A nanobody against a NIL domain-containing protein

The target is a NIL domain-containing protein from Pseudomonadota, and the sequence used here may represent a single domain of it. Its binding site joins a loop to a neighbouring helical surface. The loop offers exposed backbone groups and nonpolar side chains, while the helical surface sets small alanines among charged residues.

Target sequence: MNFKECQEKTKSSIIKVSDKGSTHATFLNKENFSYTVVKFDGCVVKNAIACDWIIEKAGVGRLVVELKGSDVDHAAEQIAAALRFLQEKGLKDLKVAALIICSRYPSIDTKVQRIKQRLARDYRAPVTVKTDGRNLVFDKLLKF

Starting nanobody sequence: EVQLVESGGGLVQAGGSLRLSCVASGITISDNQLAWYRQPPGNERDWVATIYGTYAVYADSVKGRFTVSRDNAKNTLYLQMNSLEPEDTATYYCWDFTAEIWGQGTLVTVSS

Structure prediction before any mutation:
Amino acid sequence: MNFKECQEKTKSSIIKVSDKGSTHATFLNKENFSYTVVKFDGCVVKNAIACDWIIEKAGVGRLVVELKGSDVDHAAEQIAAALRFLQEKGLKDLKVAALIICSRYPSIDTKVQRIKQRLARDYRAPVTVKTDGRNLVFDKLLKF
Amino acid sequence: EVQLVESGGGLVQAGGSLRLSCVASGITISDNQLAWYRQPPGNERDWVATIYGTYAVYADSVKGRFTVSRDNAKNTLYLQMNSLEPEDTATYYCWDFTAEIWGQGTLVTVSS
């Protein structure tokens, strides 16, 4: 995976991604594994429906990330578009998963279950939906 | 052979409406991300709108006036343009993000 100026390779003890506002997600990396952090929307793709970030843990998995998703259905389409993009580029060598950080507490059970079932069916990707993205464990997000 | 063919352009008075079509052949567009772009005379190609599934996003200059939609049974992308302004004069192109192809364009001229 090589997105040139749209990516940063890092072994930092904390991996962080953020939106333009204050919303962010952080991933604990105490053992300093190699990550590639990709700015997807606004860099890899422009003028497209896309998630904010793609994060690869080297040899382990890829996570497509939507921050500040106020509408879970819209976030699901951004995630689906990003997962489709990975397939089209032949990036199928690792497990894939999705993370949606919502800015507010929704009436979430029915919509979230439908989104999880769709993305599991179509992309074999587990989906995590949270309101707080701090101190995540990357490998746990790859599991159903 | 994969093609996108735009149609529906023409001359229209300011304040008028027009509906553009983009018919795809050689590919199925139902699961693809699609966009409309436009190129004003003597200018660069500008983004207008993008659709994926049922969700669409629009350039600020066309929000509330333009609506993108598609008919998967006809393998066709549409752009409904209302409240047209002279600044909307351009050749309009469709783009498929999966196939990475452009159509030939259709000219829209908005007279004042």

All structures and binding effects described here are computed, and none comes from an experiment. Residues are numbered sequentially along each chain, not by an antibody numbering scheme.

In the starting model, the nanobody's Gln33, Thr50 and framework residue Trp47 form hydrogen bonds to the target's loop backbone at Asn47 and Ile49. CDR2 spans the loop and the helical surface, CDR1 reaches the target's Arg84, and CDR3 meets its Ala48, Glu88 and Lys89. Each candidate is made from the current lead, the best design up to that point, and compared with it. All edits are in the nanobody.

Candidate 1. The edit p.Tyr52Ile replaces a CDR2 ring that rests against the target's Ile49, Glu77, Ala80 and Ala81. The variant is predicted to bind the target far more weakly, and the starting design remains the lead. No reliable binding arrangement emerges. Isoleucine is nonpolar but shorter and branched near the backbone, so it plausibly cannot cover the alanine surface as a flat ring does.

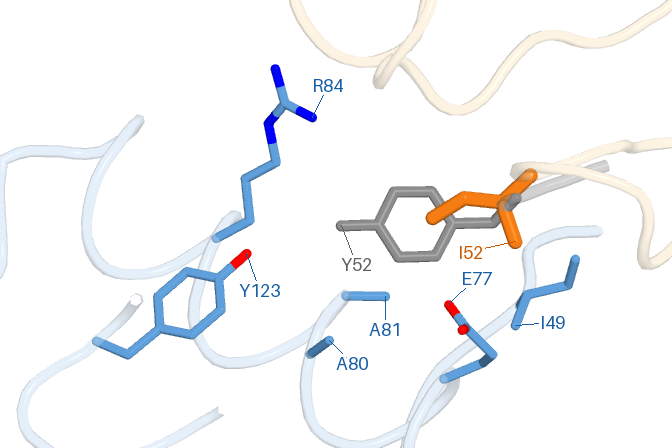
The edit p.Tyr52Ile beside the target's Ile49, Glu77, Ala80 and Ala81, with the old side chain gray, the new one orange and target residues blue. In every panel, a dashed line is a polar contact in that particular model; some don't hold up in repeat predictions, and the text doesn't count them.

Candidate 2. In p.Gly53Arg/p.Thr98Phe, the CDR2 glycine only grazes the target's Glu77, while the CDR3 threonine touches and hydrogen-bonds to its Glu88. The computed verdict is that the pair stabilizes binding, and both edits enter the lead. Arg53 lies against Glu77 and forms a salt bridge with it, although this brings it near the like charge of the target's Arg118. Phe98 leans on the target's Arg84 and Glu88, whose carbon stems can support a ring. The new charge pairing and packing seem to outweigh the hydrogen bonds given up, which include that from the nanobody's Trp47 to the target's Asn47. Neither edit can be credited alone.

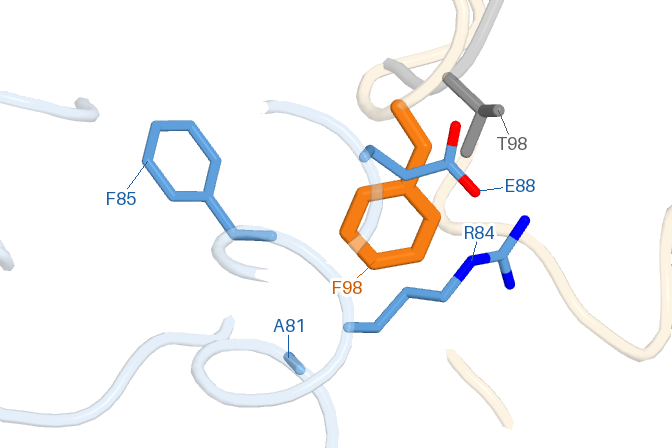
The edit p.Thr98Phe with the target's Ala81, Arg84, Phe85 and Glu88.

Candidate 3. The edit p.Tyr52Phe removes the hydroxyl from a ring that now contacts the target's Ile49 and Ala81. With this change, binding is expected to fall far below that of the current lead, which is retained. The complex cannot be modelled with confidence. The contacts do not explain so large an effect, since the hydroxyl has no identified hydrogen-bond partner on the target.

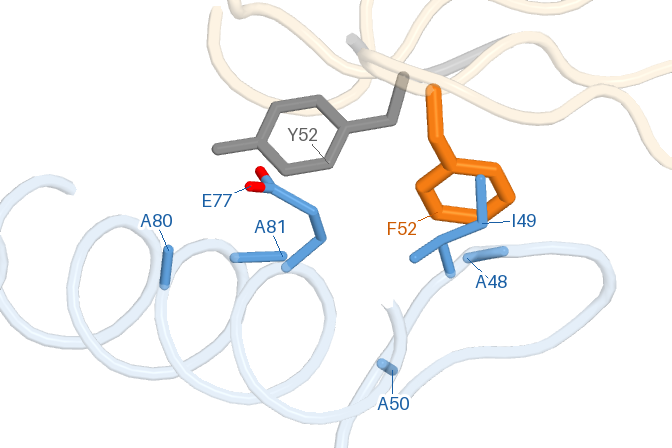
The edit p.Tyr52Phe laid onto the lead's pose, near the target's Ile49, Glu77, Ala80 and Ala81.

Candidate 4. The combination p.Gln33Tyr/p.Tyr52Phe pairs the same ring edit with one in CDR1. Gln33 lies against the target's Ala48 and Ile49 and hydrogen-bonds to the Ile49 backbone, while Tyr52 touches Ile49 and Ala81. This variant is predicted to bind much less well, and neither edit is kept. Again there is no dependable model of the complex. A bulky tyrosine is unlikely to reproduce the glutamine's backbone bond, but p.Tyr52Phe alone already fares badly in this lead, so the effect of Tyr33 is unresolved.

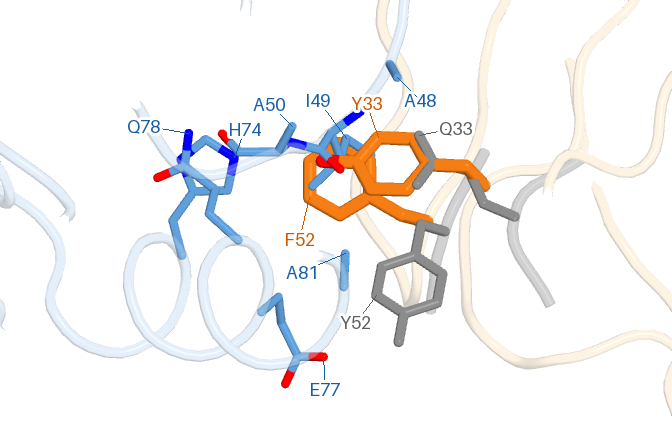
The edits p.Gln33Tyr/p.Tyr52Phe laid onto the lead's pose, near the target's Ala48, Ile49, Glu77 and Ala81.

Candidate 5. The edit p.Val57Ile lengthens a CDR2 side chain that began next to the target's Ile49 but has no consistent target contact in the current lead. The change is computed to be stabilizing for binding and is carried forward. Ile57 reaches the target's Ala48. One extra carbon probably closes a small gap against the nonpolar part of the loop while preserving the branched shape of valine.

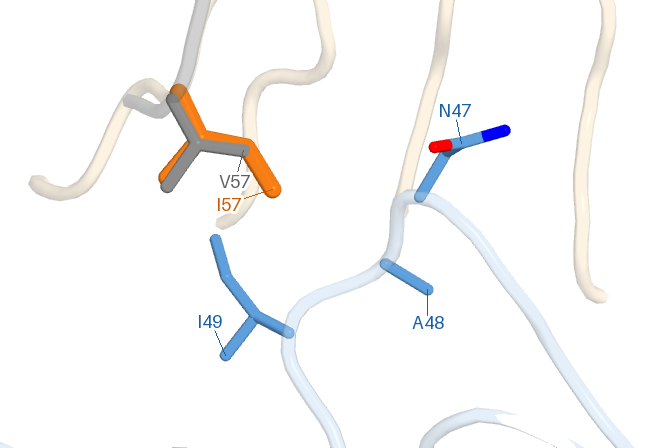
The edit p.Val57Ile beside the target's Asn47, Ala48 and Ile49.

Candidate 6. With p.Gln33Leu, the CDR1 glutamine that contacts the target's Ala48 and Ile49 and bonds to the Ile49 backbone is changed on its own. Binding is expected to drop sharply relative to the current lead, and Gln33 stays. The variant finds no convincing position on the target. Leucine is of similar size and could suit the nonpolar neighbours, but it has no amide. This suggests that the backbone hydrogen bond matters more here than added hydrophobicity.

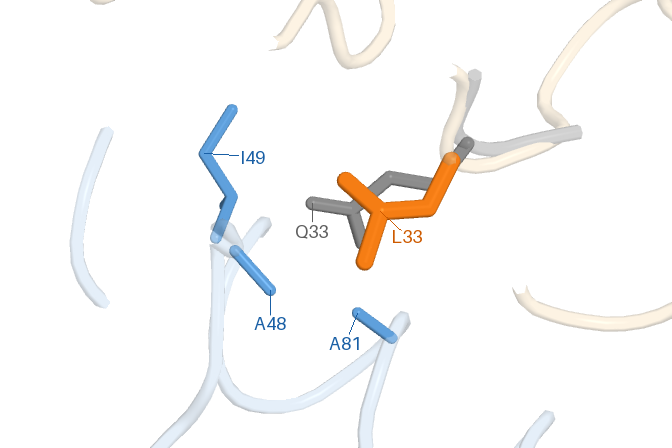
The edit p.Gln33Leu laid onto the lead's pose, with the target's Ala48, Ile49 and Ala81.

Candidate 7. Both edits in p.Phe98Asp/p.Glu100Asp fall in CDR3, where Phe98 covers the target's Ala81, Arg84 and Glu88, and Glu100 forms a salt bridge with its Lys89. The variant is predicted to bind far worse, leaving the lead unchanged. No trustworthy complex is obtained. Asp98 would trade a broad ring for a negative charge close to Glu88, and the shorter Asp100 might fall short of Lys89. Either or both could be responsible.

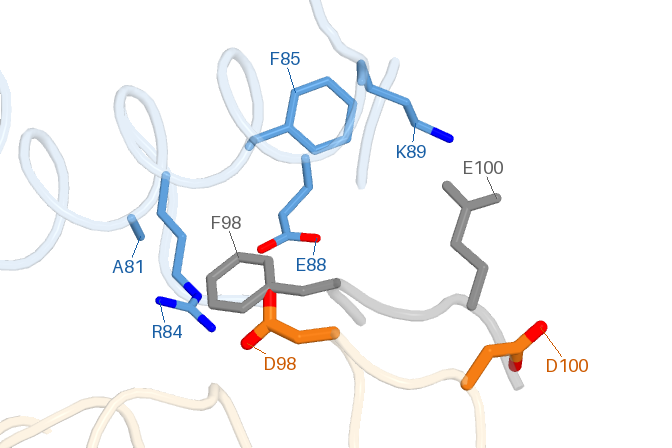
The edits p.Phe98Asp/p.Glu100Asp with the target's Ala81, Arg84, Glu88 and Lys89.

Candidate 8. The edit p.Asp31Asn neutralizes a CDR1 residue whose backbone hydrogen-bonds to the target's Arg84. The computed effect on binding is about neutral, and the lead keeps Asp31. Asn31 makes the same bond. Because that contact uses the main chain, the side-chain charge appears to contribute little, even with an arginine nearby.

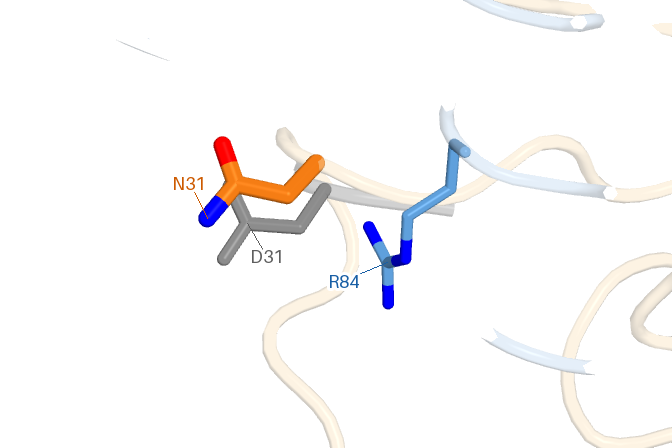
The edit p.Asp31Asn beside the target's Arg84.

Candidate 9. The pair p.Ile57Asp/p.Phe98Val alters two separate patches, Ile57 on the target's Ala48 and Phe98 on its Ala81, Arg84 and Glu88. Binding is expected to decrease steeply from the level of the current lead, so both edits are dropped. The modelling settles on no reliable arrangement. A carboxylate is costly to bury against a nonpolar loop, and valine offers much less surface than phenylalanine. Both are plausible causes, and this candidate cannot separate them.

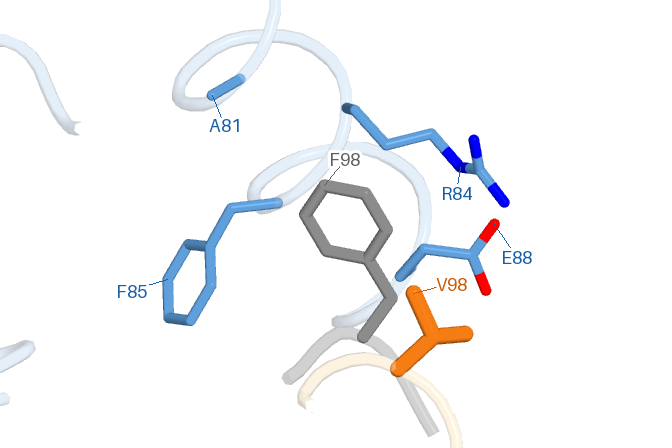
The p.Phe98Val edit of this pair, with the target's Ala81, Arg84, Phe85 and Glu88.

Candidate 10. In p.Phe98Gly/p.Glu100Leu, the ring on the target's Ala81, Arg84 and Glu88 is removed, along with the charge that pairs with its Lys89. The variant is predicted to bind less well, and the lead stands. Neither new residue keeps a stable contact with the target. Elsewhere, the nanobody's Trp47 regains its hydrogen bond to the Asn47 backbone, Tyr55 bonds to the target's His74, and Ile57 touches its Ile49. These gains apparently do not make up for the combined loss of CDR3 packing and charge pairing.

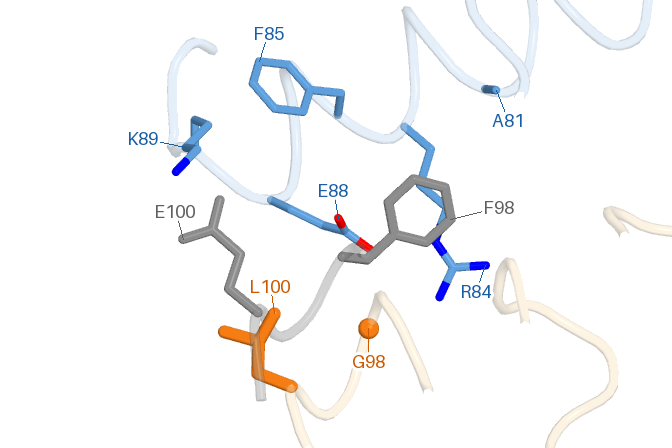
The edits p.Phe98Gly/p.Glu100Leu with the target's Ala81, Arg84, Glu88 and Lys89.

Candidate 11. The edit p.Thr50Phe replaces a small CDR2 residue that hydrogen-bonds to the backbone of the target's Asn47. The prediction is strongly destabilizing for binding, and Thr50 is retained. No credible bound structure results. Phenylalanine lacks the hydroxyl and needs much more room, so it probably both forfeits the bond and crowds the loop.

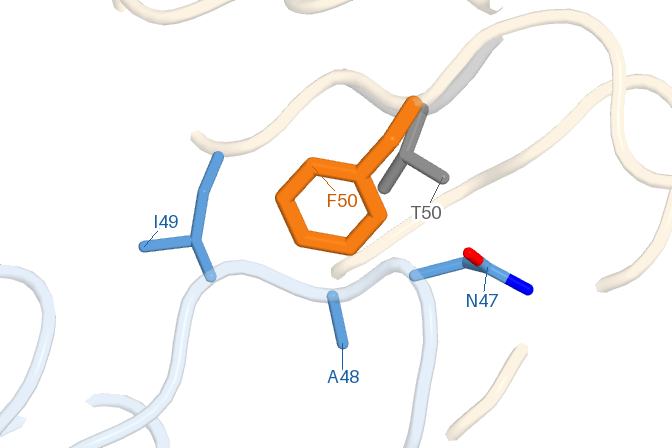
The edit p.Thr50Phe laid onto the lead's pose, beside the target's Asn47, Ala48 and Ile49.

Candidate 12. With p.Phe98Tyr, a hydroxyl is added to the CDR3 ring that lies on the target's Ala81, Arg84 and Glu88. Binding is expected to stay roughly level with the current lead, which keeps Phe98. Tyr98 still rests on Arg84 and Glu88, though no longer on Ala81, and the nanobody's Ile57 picks up the target's Ile49. The ring seems to supply the useful contact, as the hydroxyl gains no hydrogen bond to the target.

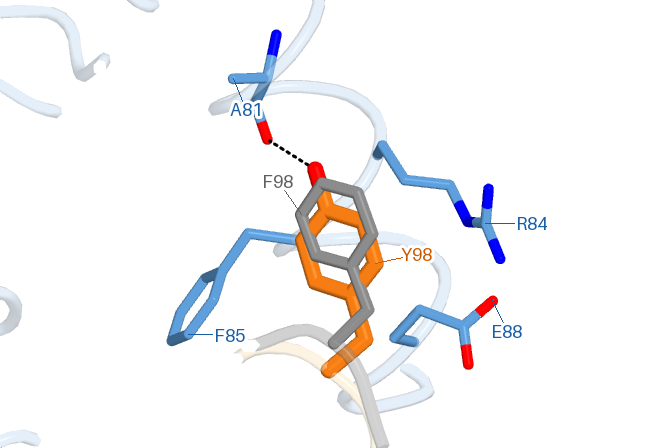
The edit p.Phe98Tyr among the target's Ala81, Arg84, Phe85 and Glu88.

Candidate 13. The edit p.Tyr55Leu exchanges a CDR2 ring lying against the target's His74 and Glu77 for a smaller aliphatic side chain. This variant is predicted to bind better and becomes the lead. Leu55 preserves those contacts and adds the target's Ile49, which the nanobody's Ile57 now also touches. The compact leucine probably fits more closely between loop and helix, extending a nonpolar cluster around Ile49.

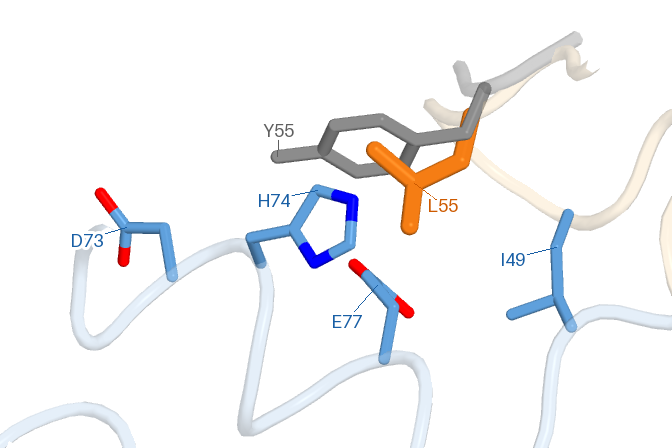
The edit p.Tyr55Leu with the target's Ile49, Asp73, His74 and Glu77.

Candidate 14. The edit p.Tyr52Val shrinks the CDR2 residue that, in this lead, covers the target's Ile49, Ala80 and Ala81. The computed verdict is destabilizing for binding, and the edit is set aside. Val52 holds on to Ile49 but reaches neither alanine. As with isoleucine earlier, a short branched side chain appears unable to span the distance from loop to helix.

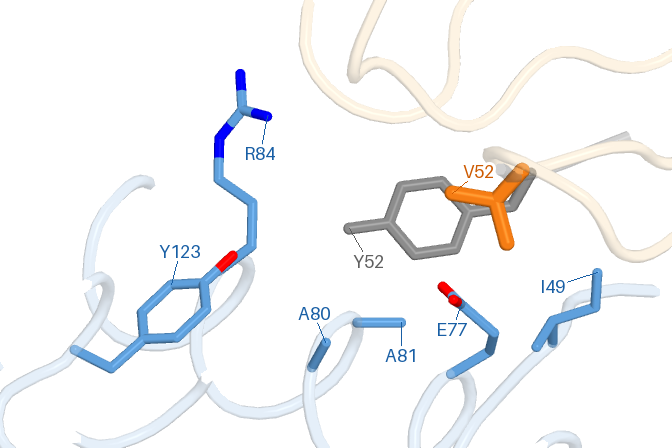
The edit p.Tyr52Val near the target's Ile49, Glu77, Ala80 and Ala81.

Candidate 15. In p.Phe97Leu, the residue replaced is a CDR3 ring in contact with the target's Ala48. Binding is expected to remain about the same, and the current lead is unchanged. Leu97 only brushes the target's Val45 and Ala48, while the nanobody's Phe98 gains contact with the target's Phe85. A small loss at one position may be offset by its neighbour, which suggests some freedom in nonpolar shape here.

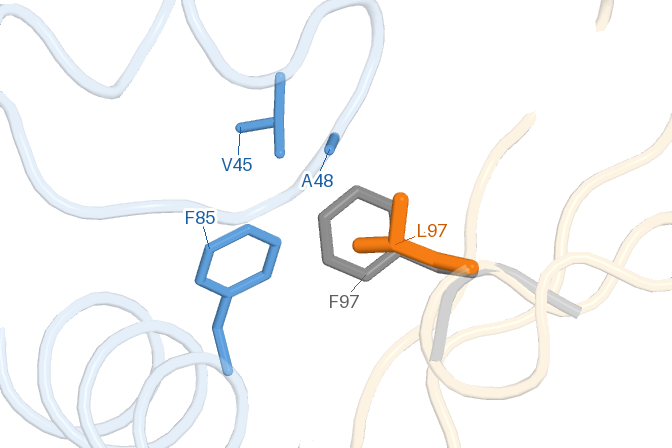
The edit p.Phe97Leu with the target's Val45, Ala48 and Phe85.

Candidate 16. The edit p.Tyr52Phe returns in a lead that now carries Leu55 and Ile57, with Tyr52 on the target's Ile49, Ala80 and Ala81. The variant is predicted to bind better and takes over as lead. Phe52 keeps the same partners. In addition, the backbone of the nanobody's Thr54 hydrogen-bonds to the target's Glu77, and Phe98 meets its Phe85. The same edit fared far worse in candidate 3, and the leads differ only at positions 55 and 57. Those neighbours may seat CDR2 so that a wholly nonpolar ring fits, although the contacts do not fully explain the reversal.

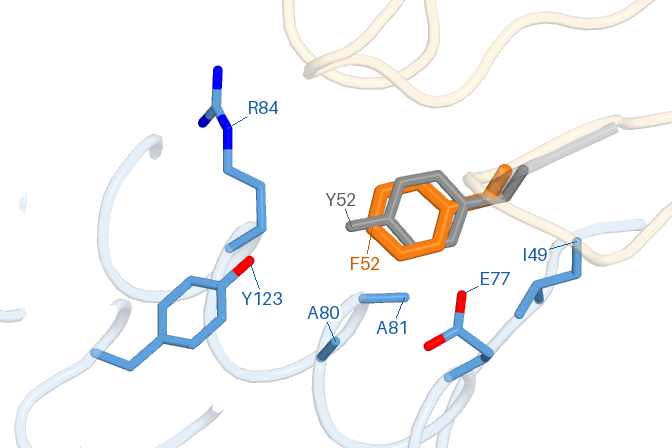
The edit p.Tyr52Phe with the target's Ile49, Glu77, Ala80 and Ala81.

Candidate 17. The edit p.Asn32Gln extends a CDR1 amide that initially hydrogen-bonded to the target's Arg84 but now makes only marginal contact with it. The computed effect is essentially neutral for binding, so Asn32 stays. Gln32 does form a hydrogen bond to Arg84, while the bond between the nanobody's Thr54 backbone and the target's Glu77 disappears. The gain and the loss may simply cancel.

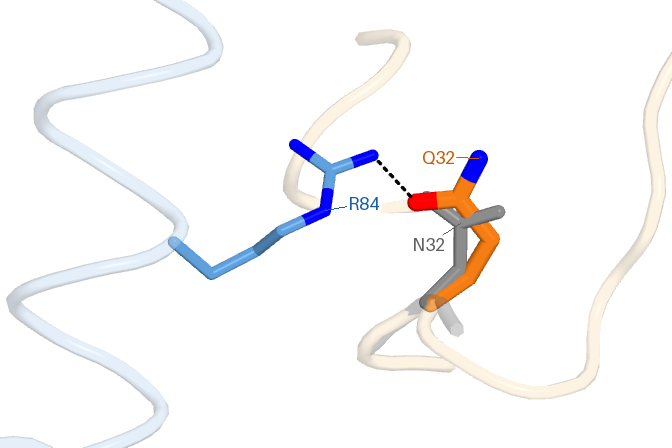
The edit p.Asn32Gln beside the target's Arg84.

The best design overall is candidate 16, which differs from the start by p.Tyr52Phe/p.Gly53Arg/p.Tyr55Leu/p.Val57Ile/p.Thr98Phe. It is predicted to bind far better than the starting nanobody, and its interface is modelled with confidence.

Final nanobody sequence: EVQLVESGGGLVQAGGSLRLSCVASGITISDNQLAWYRQPPGNERDWVATIFRTLAIYADSVKGRFTVSRDNAKNTLYLQMNSLEPEDTATYYCWDFFAEIWGQGTLVTVSS

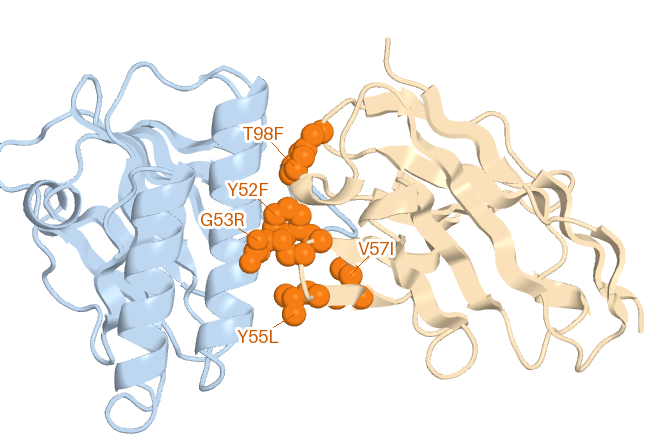
The whole final complex, with the target pale blue, the nanobody pale orange and the side chains that differ from the start as orange spheres.

Against this target, the predictions favor precise polar contacts to the loop backbone, surrounded by well-fitted nonpolar side chains. The nanobody's Gln33 bonds to the target's Ile49 backbone, and Thr50 and Trp47 bond to that of Asn47. Around the target's Ala48 and Ile49, the preferred residues are leucine at nanobody position 55 and isoleucine at 57. Position 52 calls for a ring that reaches the target's Ala80 and Ala81, with phenylalanine favored over tyrosine only once Leu55 and Ile57 are in place.

Along the helical surface, the favored design places an aromatic ring at nanobody position 98 over the target's Arg84, Phe85 and Glu88. It also pairs Arg53 with the target's Glu77 and Glu100 with its Lys89, although neither salt bridge is tested alone. Nanobody positions 31, 32 and 97 accept conservative edits with little predicted change. The predictions argue against leucine at 33, a bulky ring at 50 and short branched side chains at 52. On the weaker evidence of paired edits, they also discourage a negative charge at 57 and small or acidic residues at 98.